User: Which surface of the bacterial mRNA interferase RelE does this nanobody cover?

Target: MGYTIKFSAHAARSFRKLPRQIQVRLYAAIEPLKDDPRLPGSEKLKGSNNAYRVRVGDYRVLYEIMDDELVVYIIETGHRREVYRS

Starting nanobody: DVQLVESGGGLVQPGGSLRLSCAASGFTSSILVMGWFRQAPGKEREFIGAIFVEISAPYYEVSEKGRFTISRDNSKNTLYLQMNSLRPEDTAVYYCAADTLSAPIGEYDYWGQGTLVTVSS

Predicted structure:
């Protein structure tokens, strides 16, 4: 049985501000996590028990896997690196 | 005709529960997000929460404190809002909204007409 995807309010707000093309690509990267949250394209974060990252171009999705609840909790979405010119 | 039609509003006692529905029909563009908003008399419309339709992933405004649950029936194109532990300050007109692929980024481009929820003794 698969996992349920949930977003934090922070991650959802960030996601909705992304360009539409990026939103579509991120959907395609997130949806398979329902079946396997540890896909080959995901990367476990150092120093974390259950946090992972999936990259899509210059963007990323950070999530936690809650195996007891069968939940993938999206904690952050957005540009991999924030680079500002003031 | 593109329509969002809310239903399930009514009078309920404090501490009670109510389930709102929003039926979507006539959409030719993909619906990306469906959300719930409310507007109390004399106040600004406020966001309650939404669901990313394609992946069935809900999220909620932090101030809701877990009393409301959003779900969607994939087969019926219907959005639900389960409201528990209702208080008089939850009295408002509740609106369903859709963010489609044709909408400007971050905007909802379709709105229902609303359903009135009154929480009173």
């Amino acid at each position: 049985m698969g996992y349920t995807i949930k977003f934090s309010a922070h991650a959802a707000r960030s996601f909705r501000k992304l360009p539409r093309q990026i939103q579509v690509r991120l959907y395609a990267a997130i949806e398979p996590l329902k079946d396997d949250p540890r896909l080959p394209g995901s990367e476990k974060l150092k120093g974390s028990n259950n946090a992972y990252r999936v990259r899509v171009g210059d963007y990323r999705v950070l999530y936690e896997i809650m195996d007891d609840e069968l939940v993938v909790y999206i904690i952050e979405t957005g540009h991999r690196r924030e680079v500002y010119r003031s | 005709d593109v329509q969002l039609v809310e239903s399930g509003g009514g009078l309920v006692q404090p501490g009670g529960s109510l389930r709102l529905s929003c039926a979507a029909s006539g959409f030719t563009s993909s619906i990306l997000v469906m959300g719930w908003f409310r507007q109390a008399p004399g106040k600004e419309r406020e966001f309650i929460g939404a669901i990313f339709v394609e992946i069935s992933a809900p999220y909620y405004e932090v101030s809701e404190k877990g009393r409301f649950t959003i779900s969607r029936d994939n087969s019926k194109n219907t959005l639900y809002l389960q409201m528990n532990s209702l208080r008089p300050e939850d009295t408002a007109v509740y609106y369903c909204a859709a963010d489609t692929l044709s909408a400007p980024i971050g905007e909802y481009d379709y709105w229902g007409q609303g359903t009135l929820v009154t929480v009173s003794s």

Expert: It covers a strand around target F7 and the neighbouring helices, which carry A12, F15, Y27 and the basic residues R16, K17 and R20. The binder's CDR2 lies along the strand and the hydrophobic side chains, while CDR3 faces the basic stretch. Numbering runs sequentially along each chain, with no antibody scheme. All structures and changes in binding discussed here are computed predictions, with no laboratory measurement behind them.

User: Call the best design so far the parent, and take each change as made to that binder. How does Y108L do in the first round?

Expert: Y108L scores far below the parent. Binder Y108, in CDR3, rests against target R16, and with leucine the nanobody has no reliable predicted placement. An aromatic face suits arginine's flat, charged end, and leucine probably cannot replace it.

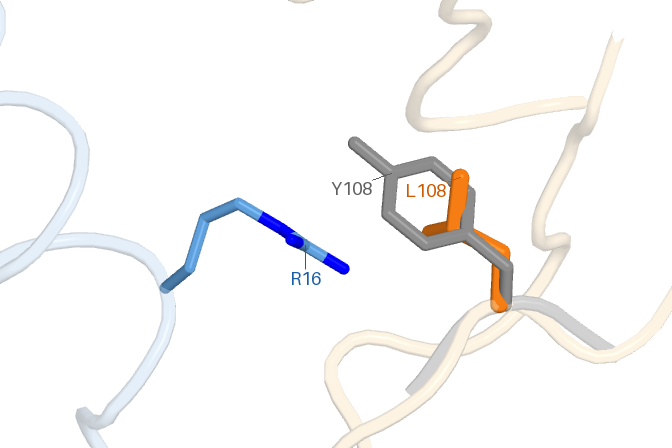
Y108L laid onto the parent's pose beside target R16, with the old side chain gray, the new one orange and the target blue. Throughout, dashed lines are the polar contacts of just the one model drawn; some don't hold up in repeat predictions, and the text doesn't count them.

User: What about F52A?

Expert: Predicted affinity falls sharply with F52A. In CDR2, binder F52 nestles among target F7, A12, F15, R16 and Y27. The variant gives no trustworthy complex, but trimming the ring to a methyl group presumably leaves a hollow in the middle of that patch.

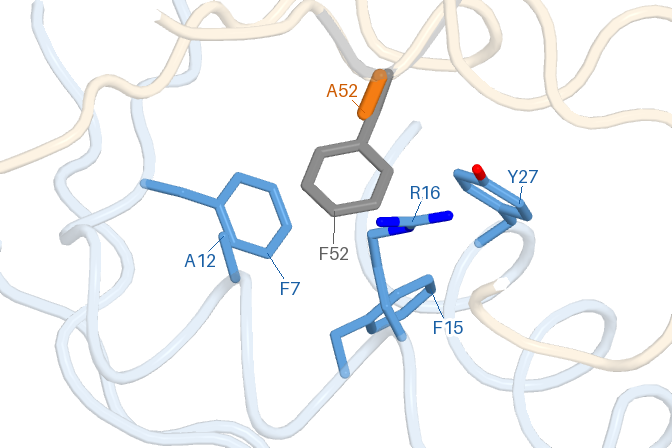
F52A on the parent's pose, with target F7, A12, F15, R16 and Y27.

User: And Y59R/E107L together?

Expert: Y59R/E107L comes out far behind in the prediction. Binder Y59, in CDR2, lies against target F7 and A12, while E107, in CDR3, only grazes target R16. The variant's placement is uncertain. Lost ring packing could matter, as could a more positive binder facing a basic surface, and this round cannot separate the two changes.

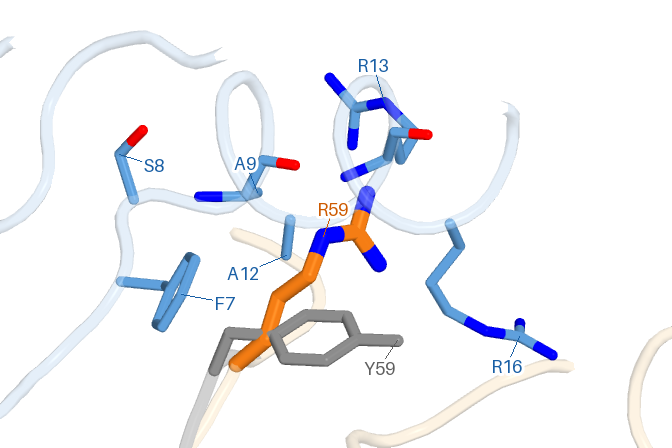
Y59R on the parent's pose, near target F7, A12, R13 and R16.

User: How does Y59I fare?

Expert: Y59I also scores far below the parent. The tyrosine's contacts with target F7 and A12 give way to no dependable binding arrangement. Since isoleucine is hydrophobic too, the position seems to need the ring's reach or flat shape.

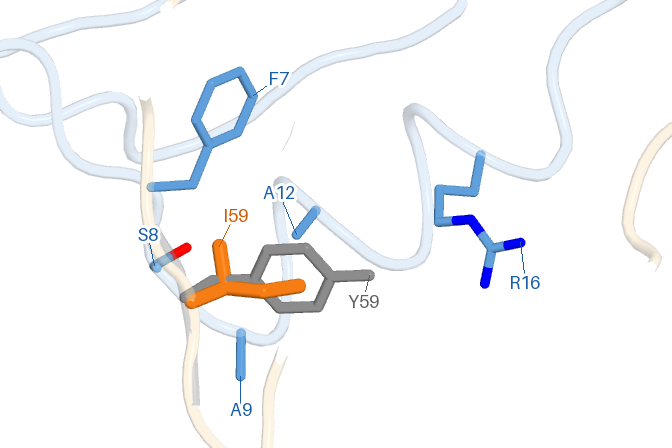
Y59I on the parent's pose, near target F7, A9 and A12.

User: What does Y59K do?

Expert: With Y59K, predicted affinity falls steeply, and the nanobody again lacks a convincing position. Lysine offers a flexible, charged chain where a ring covers target F7 and A12, which fits the same inference about shape.

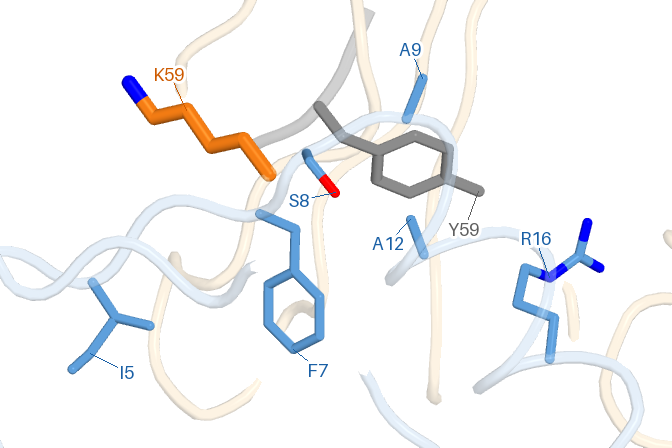
Y59K on the parent's pose, near target F7, A12 and R16.

User: What happens with P58T?

Expert: P58T comes out ahead in the prediction and becomes the parent. Both proline and threonine at this CDR2 position make a main-chain hydrogen bond to the backbone of target F7, so the contacts do not explain the gain. Threonine favors extended conformations and may sit more comfortably beside the target's strand.

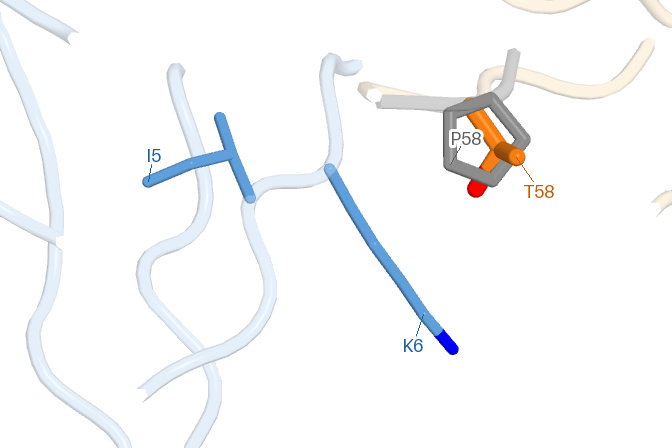
P58T beside target I5 and K6.

User: And I55N on that parent?

Expert: I55N lands far behind in the prediction. Binder I55, in CDR2, presses against target F7 and Y27, and its backbone hydrogen-bonds to target K34. No reliable complex emerges with asparagine, whose polar amide is probably a poor partner for those aromatic rings.

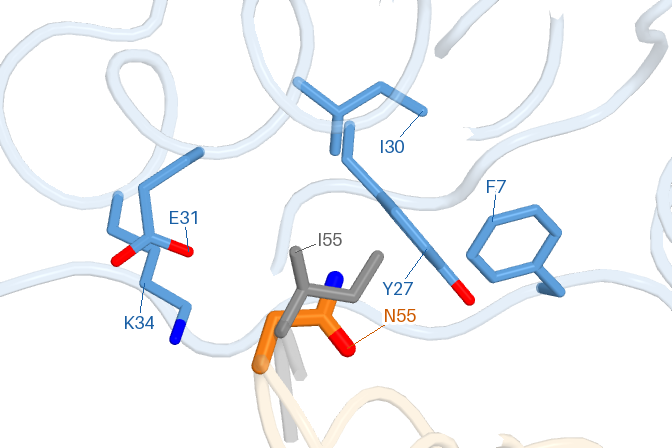
I55N on the parent's pose, among target F7, Y27, I30 and K34.

User: How about L32I, in CDR1?

Expert: L32I scores about level with the parent, so leucine stays. Binder L32 leans on target R20, whereas isoleucine only brushes target R20, Q23 and Y27. The exact shape of this side chain appears to matter little.

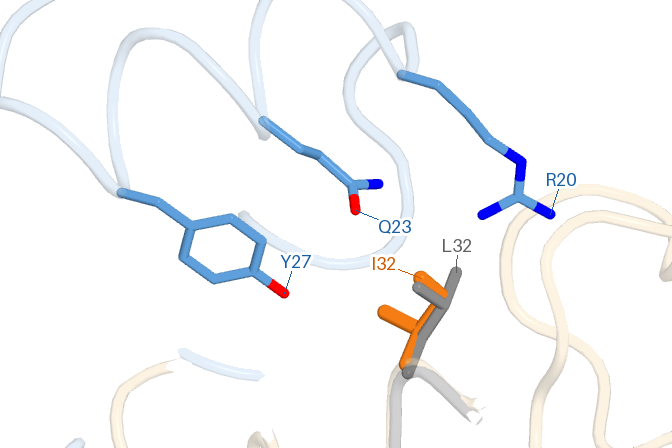
L32I with target R20, Q23 and Y27.

User: What comes of I105D?

Expert: Predicted affinity falls with I105D. Binder I105, in CDR3, sits against target K17; aspartate keeps that contact and adds a salt bridge to target R20. The new pairing may not repay the cost of stripping water from a carboxylate and giving up nonpolar surface.

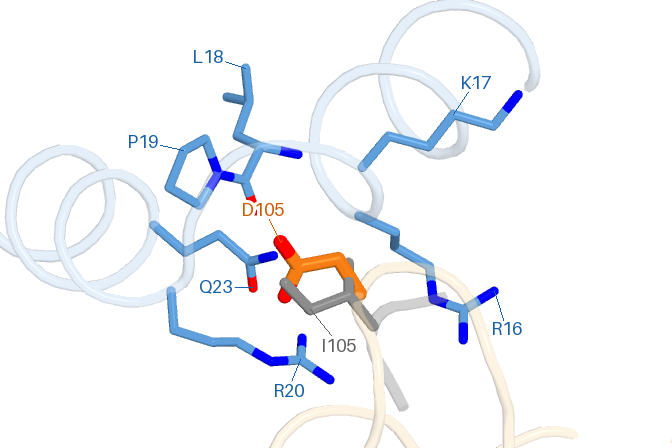
I105D near target K17, P19 and R20.

User: Where does F52H stand?

Expert: F52H stands far behind in the prediction, with no well-defined placement. The parent's F52 fits against target F7, A12, F15 and R16. Histidine is aromatic but smaller and more polar, so together with the alanine result this suggests a need for a large, nonpolar ring.

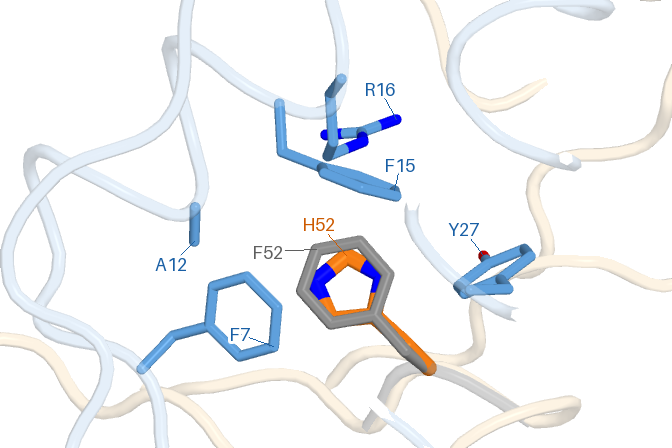
F52H on the parent's pose, with target F7, A12, F15 and R16.

User: What about T58W/Y108Q?

Expert: T58W/Y108Q scores far below the parent. Binder T58 pairs with the backbone of target F7, and binder Y108 lies on target R16, but the variant is too uncertain to show what replaces them. Bulk beside the strand, loss of the ring beside the arginine, or both could be responsible.

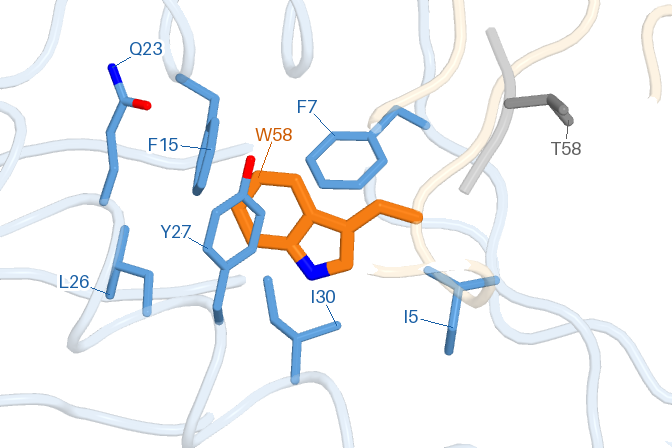
T58W on the parent's pose, with target I5, F7, F15 and Y27.

User: And D99E?

Expert: Predicted affinity rises sharply with D99E, which is carried forward. In the current parent, D99 of CDR3 forms a salt bridge with target R16, while glutamate bridges both R16 and R20. Binder Y108 also gains a hydrogen bond to target R16. The charge is unchanged, so the extra methylene probably places the carboxylate better between the arginines.

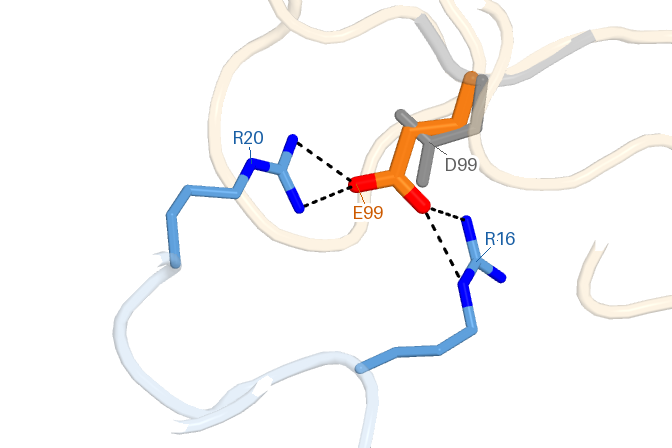
D99E with target R16 and R20.

User: How does I105P compare?

Expert: I105P leaves predicted affinity about where it is, and the parent keeps isoleucine. Either residue rests against target K17 and R20. Set beside the aspartate result, this suggests that nonpolar character counts for more here than a particular shape.

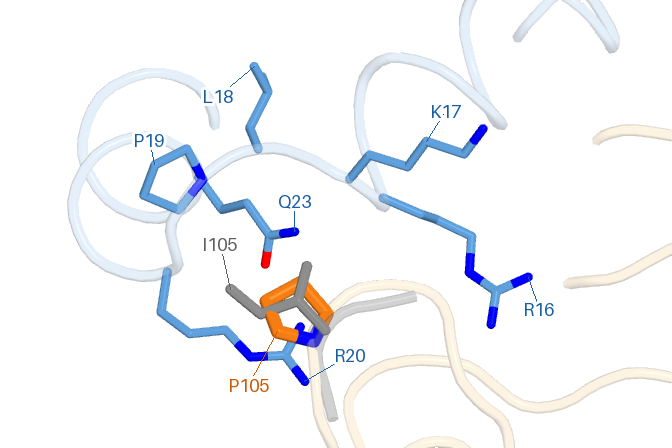
I105P near target K17, P19 and R20.

User: What does T58W do by itself?

Expert: Alone, T58W comes out far behind in the prediction. In this parent, T58 makes backbone hydrogen bonds with target I5 and F7. Tryptophan keeps the F7 bond and touches target K6, but the I5 bond goes, and binder L101 loses its contact with target R20. The bulky ring may shift the nanobody enough to disturb CDR3 as well.

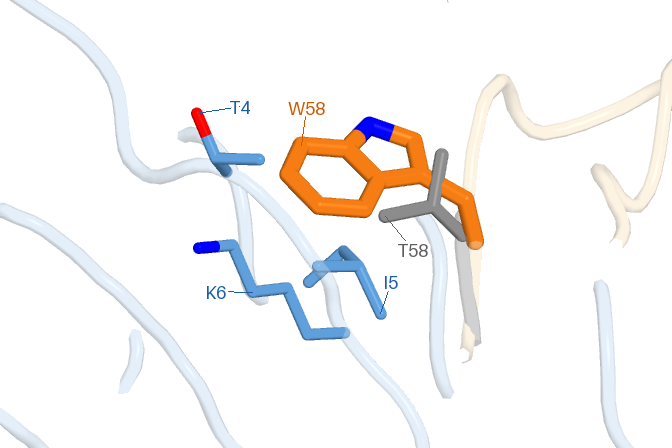
T58W beside target T4, I5 and K6.

User: And T58I?

Expert: T58I scores below the parent. The backbone bond to target F7 survives, while the one to target I5 is lost. Isoleucine is beta-branched like threonine, so branching seems insufficient; threonine's smaller size or its hydroxyl may suit the strand pairing better.

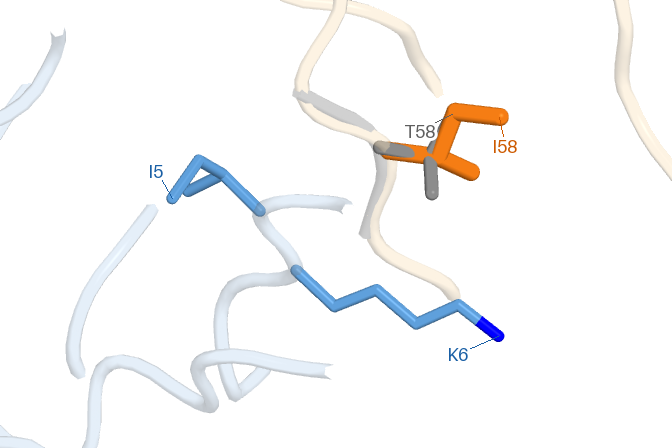
T58I beside target I5 and K6.

User: How does a round with Y59Q/A103E go?

Expert: Predicted affinity falls a long way with Y59Q/A103E. Binder Q59 meets target A9 and A12, where tyrosine covers F7 and A12. In CDR3, A103 just skims target R20, and glutamate finds no lasting partner. Binder L32 also loses its packing against target R20, and binder Y108 its hydrogen bond to target R16. Losing the ring is a plausible cause given the earlier rounds, though A103E may contribute.

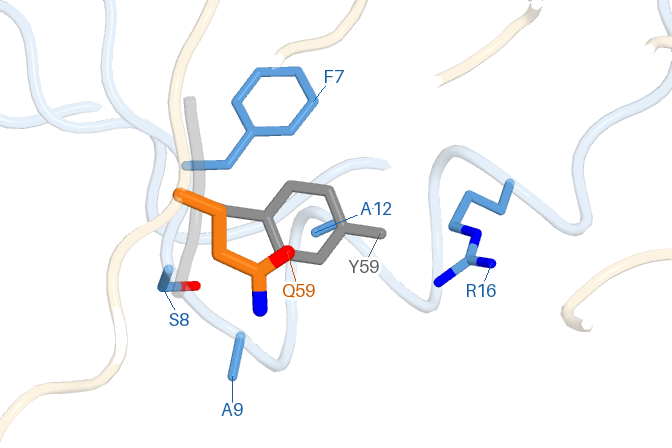
Y59Q with target F7, A9 and A12.

User: What about E54P/Y108F?

Expert: E54P/Y108F scores above the parent and replaces it. At position 54 in CDR2, proline lies against target Y27 just as glutamate does. Binder F108 stays against target R16 without tyrosine's hydrogen bond, suggesting that the ring is the useful part. Proline may steady the loop, but these contacts do not explain the gain, and neither change can be credited alone.

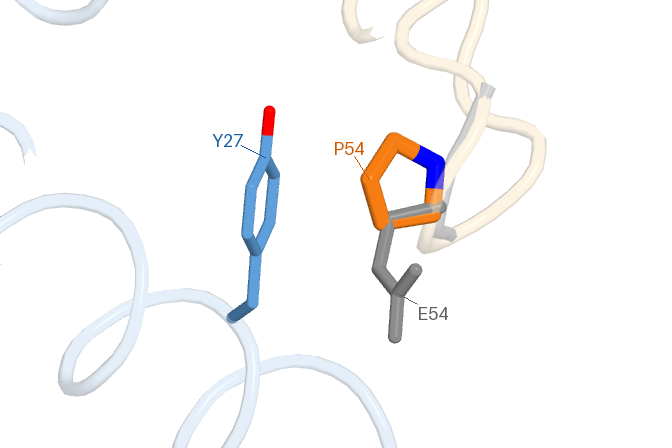
E54P beside target Y27.

User: And F52L/T58W?

Expert: F52L/T58W comes out far behind in the prediction, with no credible placement. It removes the binder ring that meets target F7, A12, F15 and R16, and enlarges the residue paired with the backbone of target F7. T58W already does badly alone, so leucine's own effect is unknown.

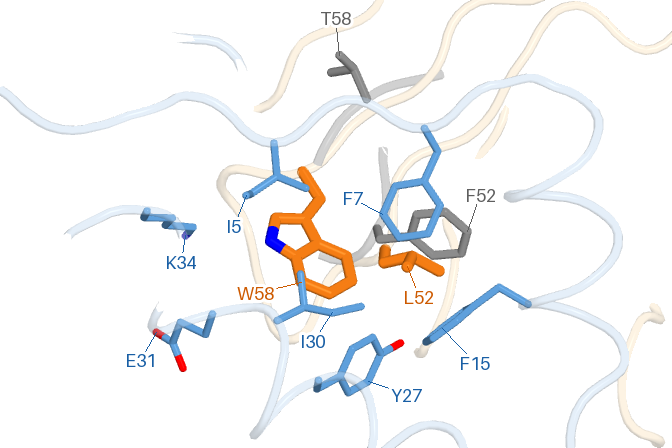
F52L/T58W with target I5, F7, F15 and Y27.

User: Which design ranks highest overall?

Expert: The one carrying E54P/P58T/D99E/Y108F. Its predicted affinity is far above that of the starting nanobody, and its interface is modelled with confidence.

Sequence: DVQLVESGGGLVQPGGSLRLSCAASGFTSSILVMGWFRQAPGKEREFIGAIFVPISATYYEVSEKGRFTISRDNSKNTLYLQMNSLRPEDTAVYYCAAETLSAPIGEFDYWGQGTLVTVSS

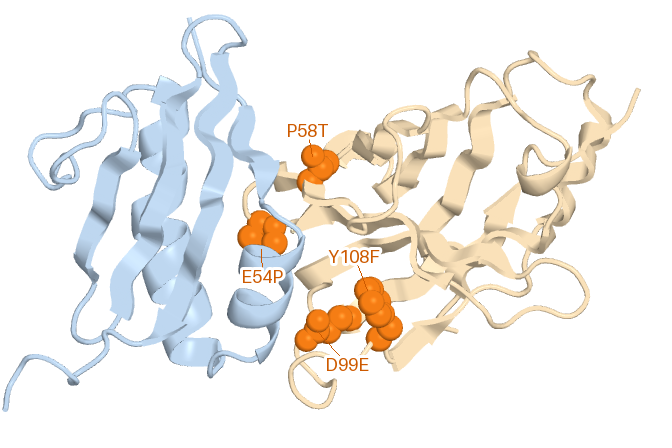
The whole final complex, with the target pale blue, the binder pale orange and side chains that differ from the start as orange spheres.

User: What does this target want from a binder?

Expert: Around target F7, the predictions favor a hydrophobic CDR2, with phenylalanine at binder position 52, isoleucine at 55 and tyrosine at 59. At binder position 58, whose backbone pairs with the target's strand, small, polar threonine does better than proline, isoleucine or tryptophan.

Along the basic stretch, they favor glutamate at binder position 99, long enough to bridge target R16 and R20, and an aromatic ring at binder position 108 against R16. Binder positions 32 and 105 each tolerate the nonpolar alternative tried, and proline at 54 is favored in company with Y108F.

They argue against replacing the rings with non-aromatic or more polar residues, making position 55 polar, or adding bulk at 58. Acidic residues need careful placement even beside a basic surface: aspartate at binder position 105 gains a salt bridge and still lowers predicted affinity.